# A nanobody against protein N-terminal glutamine amidohydrolase

An arginine on a loop of the target, a protein N-terminal glutamine amidohydrolase from Reduviidae, stood out in this site: the starting nanobody surrounded it with a salt bridge, hydrogen bonds and aromatic rings. Nearby, the nanobody's CDR2 loop met a patch of tyrosines, and its CDR3 reached toward an aspartate. All structures and outcomes here were computed from predicted interfaces, not measured.

Target sequence: MYKTNTLKIKREHCTYTPCYCEENVWKLCEKIKDSDSDLLENCYVIFVSNDAKQVPIWFQRSGHISRDNLCIWDYHVFLILKDPKETKVYDFDTVLEFPVTFNNYVKQAIKPEYNEHYERLFRVISADIFLSTFASDRSHMRKPDGSYTSDPPFYAPISSKDSTNNIQEFISMNSKIGYGEVMNLKKFCQYFLPNQLD

Starting nanobody: DVQLVESGGGLVQAGGSLGLSCAASGTISSNGEMGWYRQAPGKQREMVATSFVGLPDYYADSAKGRFTISRDNAKNTVYLQMNSLKPEDTAVYYCNYYPSGSRYEAGDYWGQGTQVTVSS

Numbering runs sequentially along each chain, not by an antibody scheme. Every substitution was made in the nanobody's best design so far, the baseline, and was carried forward only if the new design ranked higher.

## The Arg67 loop and the CDR3 tip

The first design paired E33Y with Y104F. Glu33 had formed a salt bridge with target Arg67 and hydrogen bonds with His64 and Ser66, while Tyr104 had hydrogen-bonded to target Asp74. It ranked lower. No reliable pose emerged, so the lost charge and hydroxyl were only possible causes.

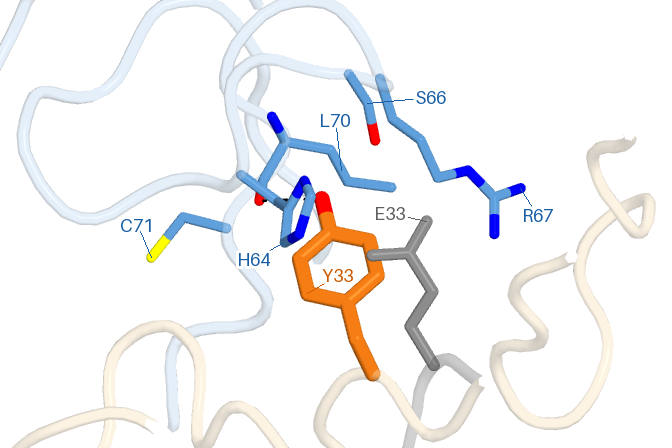
E33Y near target His64, Ser66 and Arg67, with the old side chain gray, the new one orange and target residues blue. Here and below, any dashes link polar atoms that lie close in one sampled model; the discussion ignores those that don't recur across predictions.

N31M, Y58F and R103S came next. On the target, Asn31 had hydrogen-bonded to Gln54, Tyr58 had rested on Ser66 and Arg67, and Arg103 had paired with Asp74 amid Cys19, Trp73, Tyr75 and Met141. Predicted binding was much weaker. The pose was uncertain, but serine probably could not fill the space that arginine had.

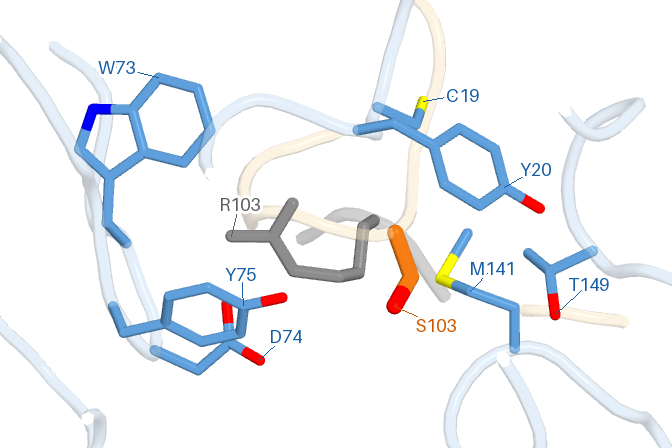
R103S with target Cys19, Trp73, Asp74, Tyr75 and Met141.

E33I, Y58I and Y104S replaced the glutamate and tyrosine at target Arg67 and the tyrosine bonded to target Asp74. Predicted binding was essentially unchanged. Both isoleucines lay against Arg67, Ile33 also met target His64, and Ser104 scarcely reached the target. The lost polar bonds seemed dispensable, perhaps offset by nonpolar packing, but the baseline stayed.

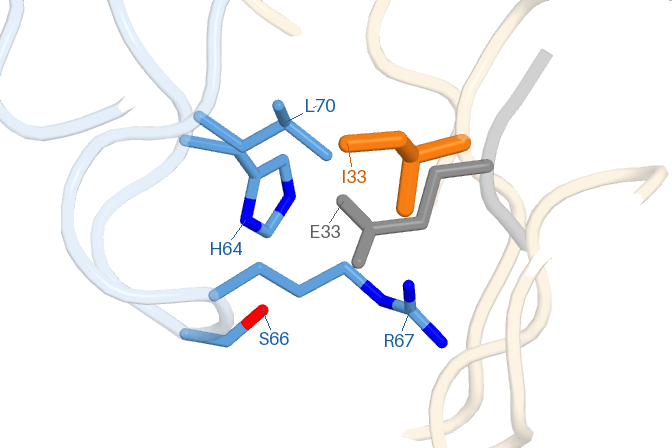
E33I beside target His64, Ser66 and Arg67.

T50D and R103L changed a threonine hydrogen-bonded to target Arg67 and the arginine paired with target Asp74. The design was predicted to bind worse. It could not be placed with confidence, leaving it unclear whether the new charge or the shorter, nonpolar leucine was responsible.

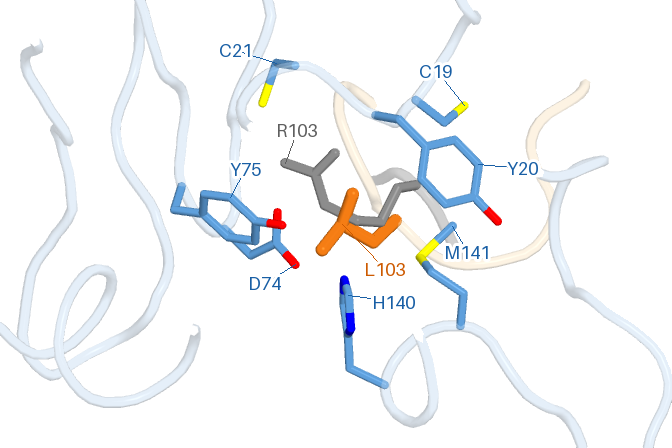
R103L among target Asp74, Tyr75, His140 and Met141.

S51Y enlarged a serine that only grazed target Arg67, while R103V exchanged the partner of target Asp74 for valine. Predicted affinity was far lower. Again there was no trustworthy pose, though valine, like serine, may have been too short here.

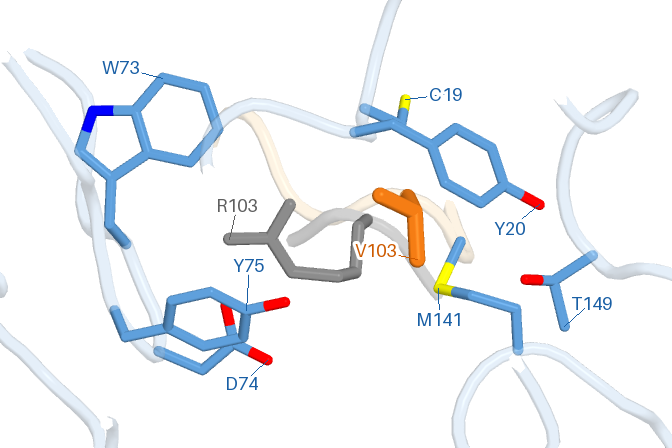
R103V near target Trp73, Asp74, Tyr75 and Met141.

Y58Q and S102D altered the tyrosine on target Ser66 and Arg67 and a serine that brushed target Ile72. Predicted binding was reduced. Gln58 hydrogen-bonded to the Ser66 backbone, but Asp102 made little contact, and its neighbours lost hydrogen bonds to target Thr149 and Asp74. An added negative charge near Asp74 may have unsettled the loop.

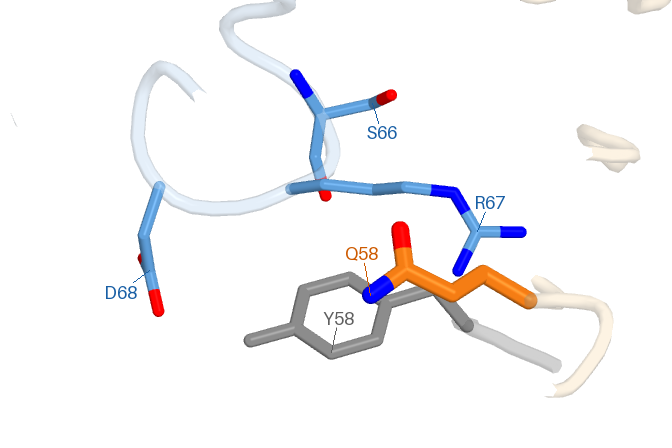
Y58Q next to target Ser66 and Arg67.

## The tyrosine patch and the Asp74 pocket

L55F changed a leucine lying on target Tyr114 and Tyr118, and G101S a glycine loosely touching target Cys71, Ile72 and Trp73. This design ranked higher and became the baseline. Phe55 kept both tyrosines and also reached target Pro56, Trp58 and Leu70, whereas Ser101 remained peripheral. The ring's fuller coverage of this hydrophobic patch was the likelier cause.

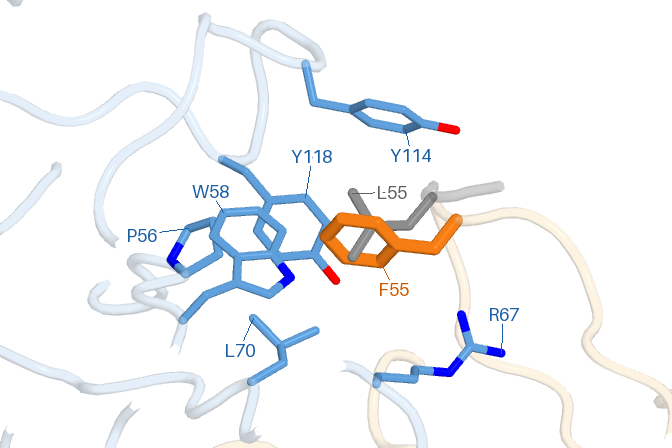
L55F among target Pro56, Trp58, Leu70, Tyr114 and Tyr118.

F52L trimmed a ring that touched target Arg67, Leu70 and Ile72, and R103Y replaced the arginine bridging to target Asp74. Predicted binding was stronger, and both were kept. Leu52 retained Arg67 and Ile72. Tyr103 lay against target Asp74, Tyr75, His140 and Met141, while the nanobody's Ser100 and Ser102 gained hydrogen bonds to Ile72 and Asp74. A large ring could evidently fill this pocket without a salt bridge.

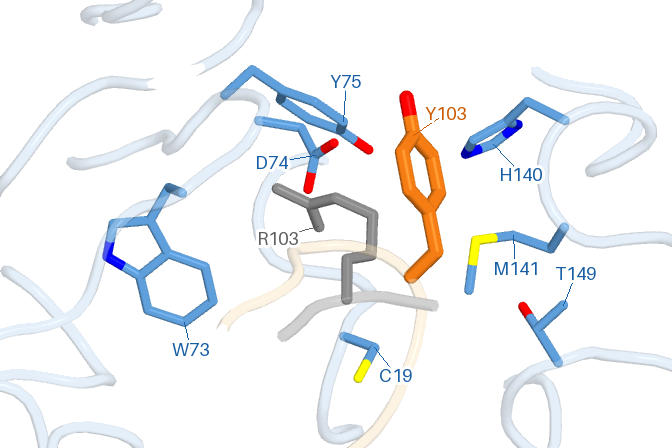
R103Y with target Asp74, Tyr75, His140 and Met141.

E33I, Y58V and A106P followed. Glu33 had still paired with target Arg67, Tyr58 had covered Ser66 and Arg67, and Ala106 had touched target Ser62. Predicted binding was improved, so all three carried forward. Ile33 packed against His64, Val58 against Arg67 and Pro106 against Ser62, and the nanobody's Glu105 gained a salt bridge to target Arg61. Since a similar change at 33 and 58 had been part of a neutral design, proline stiffening CDR3 was a plausible contributor.

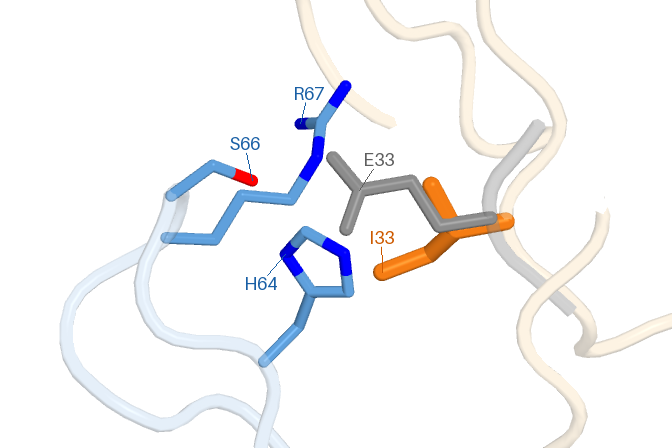
E33I near target His64, Ser66 and Arg67.

## CDR3 along the Ile72 strand

V58I, S100D and S102A changed the valine on target Arg67 and two serines, hydrogen-bonded to the target backbone at Ile72 and at Asp74 and Tyr75, respectively. The design ranked much lower. Ile58 kept its contact, but Asp100 and Ala102 barely met the target, and Tyr103 slipped off target Tyr75 and His140. The serines had probably helped seat that ring.

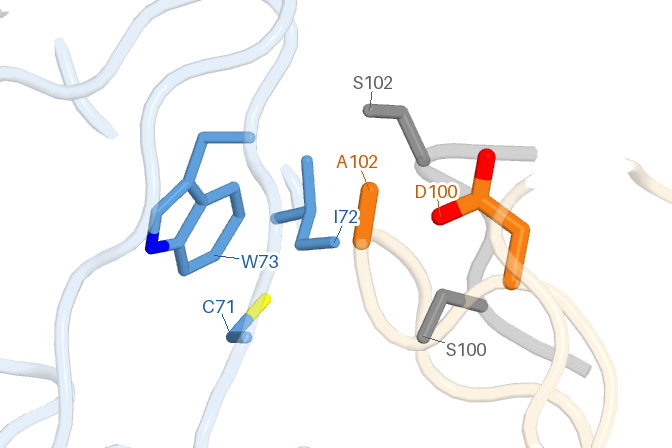
S102A and S100D near target Cys71, Ile72 and Trp73, with the old binder laid onto the new pose.

N31V, Y104A and E105P were tried together. Asn31 had touched target Gln54 and hydrogen-bonded to the Ile72 backbone, Tyr104 had leaned on target Thr149, and Glu105 had paired with target Arg61. Predicted affinity was higher, giving a new baseline. Val31 packed against Gln54, Ile72 and Tyr118, Ala104 still reached Thr149, and Pro105 met target Cys19. Nonpolar contact and a stiffer loop may have outweighed the lost polar bonds.

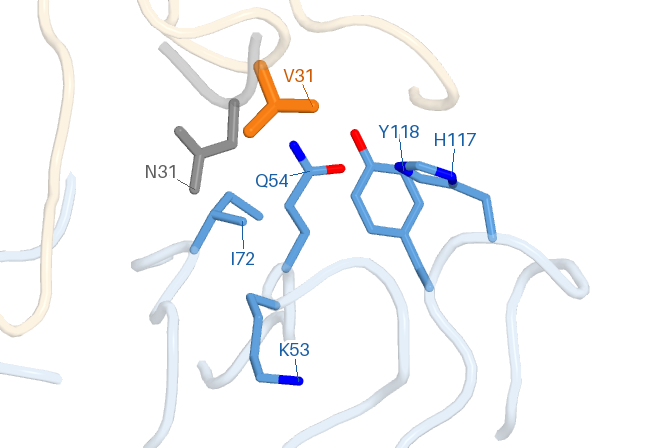
N31V between target Gln54, Ile72 and Tyr118.

S102L and Y103K replaced the serine bonded to target Asp74 and Tyr75 and the ring beside it in the pocket. The result was predicted to bind far worse. Leu102 lay against target Cys71 and Trp73 instead, and Lys103 paired with Asp74 but gave up Tyr75 and His140. A salt bridge apparently could not repay the lost hydrogen bonds and packing.

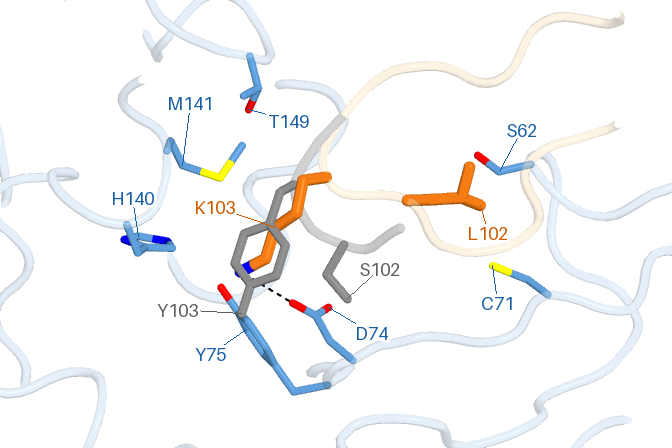
Y103K and S102L near target Cys71, Asp74, Tyr75 and Met141.

F55L and Y103S shrank the rings in the target's Tyr114 patch and Asp74 pocket. Predicted binding was greatly reduced. Leu55 packed only on target Tyr114 and Tyr118, and Ser103 only on target Met141, although its backbone still bonded to Thr149. Both sites were probably underfilled.

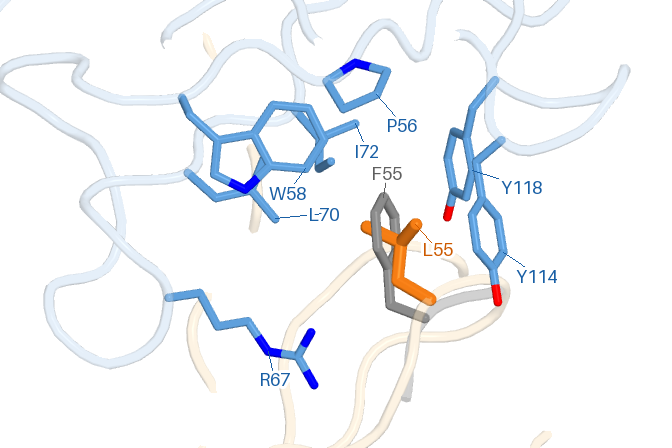
F55L with target Pro56, Trp58, Leu70, Tyr114 and Tyr118.

V53N, S100T and D108N came next. Val53 had bonded through its backbone to target Tyr118, Ser100 by now only skimmed target Ser62, Cys71 and Ile72, and Asp108 had no lasting contact. The design ranked higher and took over as baseline. Thr100 packed against Cys71 and hydrogen-bonded to the Ile72 backbone, while Asn53 and Asn108 behaved like their predecessors. Threonine's extra methyl group may have steadied its hydroxyl against the strand.

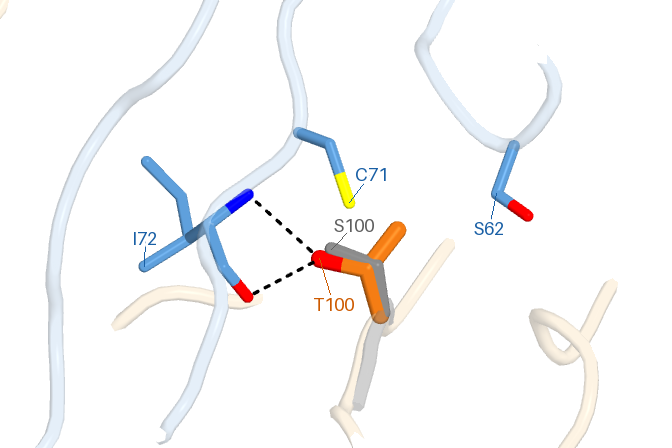
S100T beside target Ser62, Cys71 and Ile72.

## CDR2 and CDR3 across the site

L52Q and P106T put polar residues in place of the leucine on target Arg67 and the proline on target Ser62. Predicted affinity was much lower. Gln52 still touched Arg67, but Thr106 had no stable partner, and Thr100 lost its hold on the strand. Removing proline may have loosened CDR3.

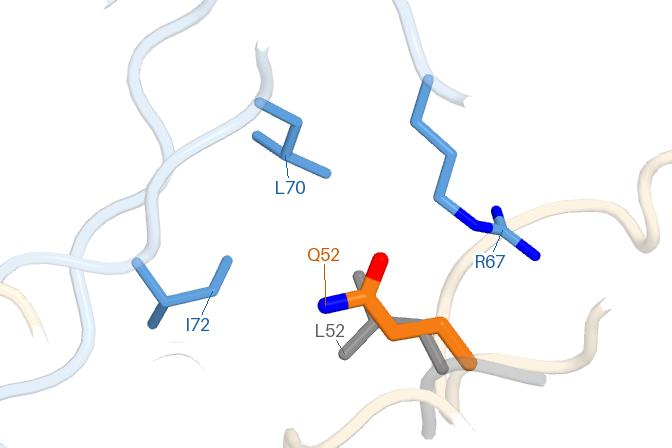
L52Q near target Arg67, Leu70 and Ile72.

S30E, F55W and P105A changed a serine just touching target Gln54, the ring in the tyrosine patch, and the proline on target Cys19. The design ranked far lower. Glu30 stayed marginal, Trp55 kept most of the patch but missed target Leu70, and Ala105 lost steady contact. Tryptophan may have fitted less snugly, or CDR3 may have slackened, as Ser102 also lost a bond to target Asp74.

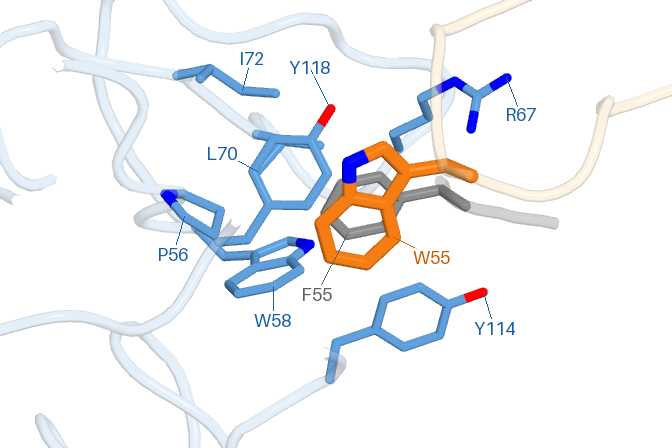
F55W among target Pro56, Trp58, Leu70, Tyr114 and Tyr118.

G54K, F55P and S102R replaced a glycine at the edge of the tyrosine patch, the ring within it, and the serine bonded to target Asp74 and Tyr75. Predicted binding was far weaker. The pose shifted: Lys54 met target His117 and Tyr118, and Arg102 took up much the same contacts as the original Arg103, but Pro55 hardly touched the patch. Vacating that surface probably cost more than the new contacts returned.

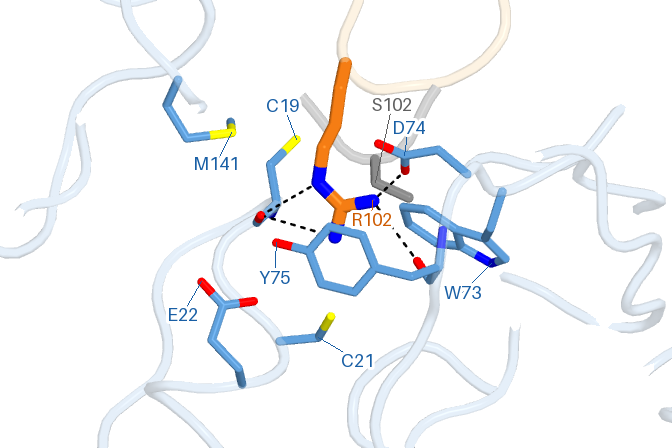
S102R with target Cys19, Trp73, Asp74, Tyr75 and Met141.

T100E and Y103F changed the threonine on target Cys71 and Ile72 and the tyrosine in the Asp74 pocket. This design was predicted to bind much worse. Glu100 only brushed Ile72, Phe103 packed on just Asp74 and Met141, and Ser102 lost hydrogen bonds. Glutamate probably suited the strand poorly, as aspartate had seemed to, but the missing tyrosine hydroxyl could also have mattered.

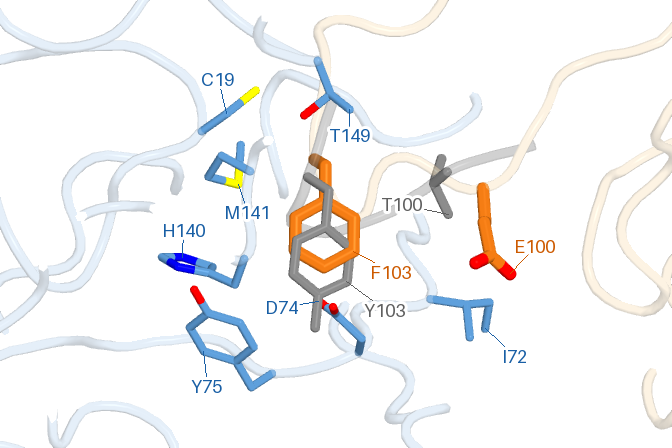
Y103F and T100E near target Ile72, Asp74, Tyr75 and Met141.

## What this target wants from a binder

The best design was the baseline established by V53N, S100T and D108N. It ranked far higher than the starting nanobody, with a confidently predicted interface.

Its sequence: DVQLVESGGGLVQAGGSLGLSCAASGTISSVGIMGWYRQAPGKQREMVATSLNGFPDVYADSAKGRFTISRDNAKNTVYLQMNSLKPEDTAVYYCNYYPTSSYAPPGNYWGQGTQVTVSS

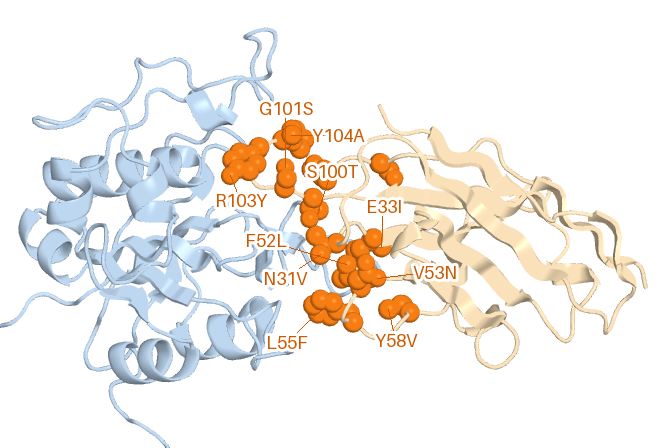
The final complex, with the target pale blue, the nanobody pale orange and side chains that differ from the start as orange spheres.

Because substitutions always came in groups, each position's role remained an inference. The predictions favored two aromatic anchors: phenylalanine at nanobody position 55 for the target's Pro56, Trp58, Leu70, Tyr114 and Tyr118, and tyrosine at 103 for its Asp74, Tyr75, His140 and Met141. They also favored small hydroxyl-bearing residues, Thr100 and Ser102, for the target backbone from Ile72 to Tyr75, followed by prolines at 105 and 106.

Around target Gln54, His64 and Arg67, compact nonpolar side chains at nanobody positions 31, 33, 52 and 58 did well, alongside the retained hydrogen bonds of Thr50. The predictions disfavored designs that shrank either anchor, enlarged Phe55 to tryptophan, removed either proline, or placed acidic or bulky residues at 100 or 102. Despite the target's prominent Arg67 and Asp74, they favored close fit and backbone hydrogen bonds over salt bridges.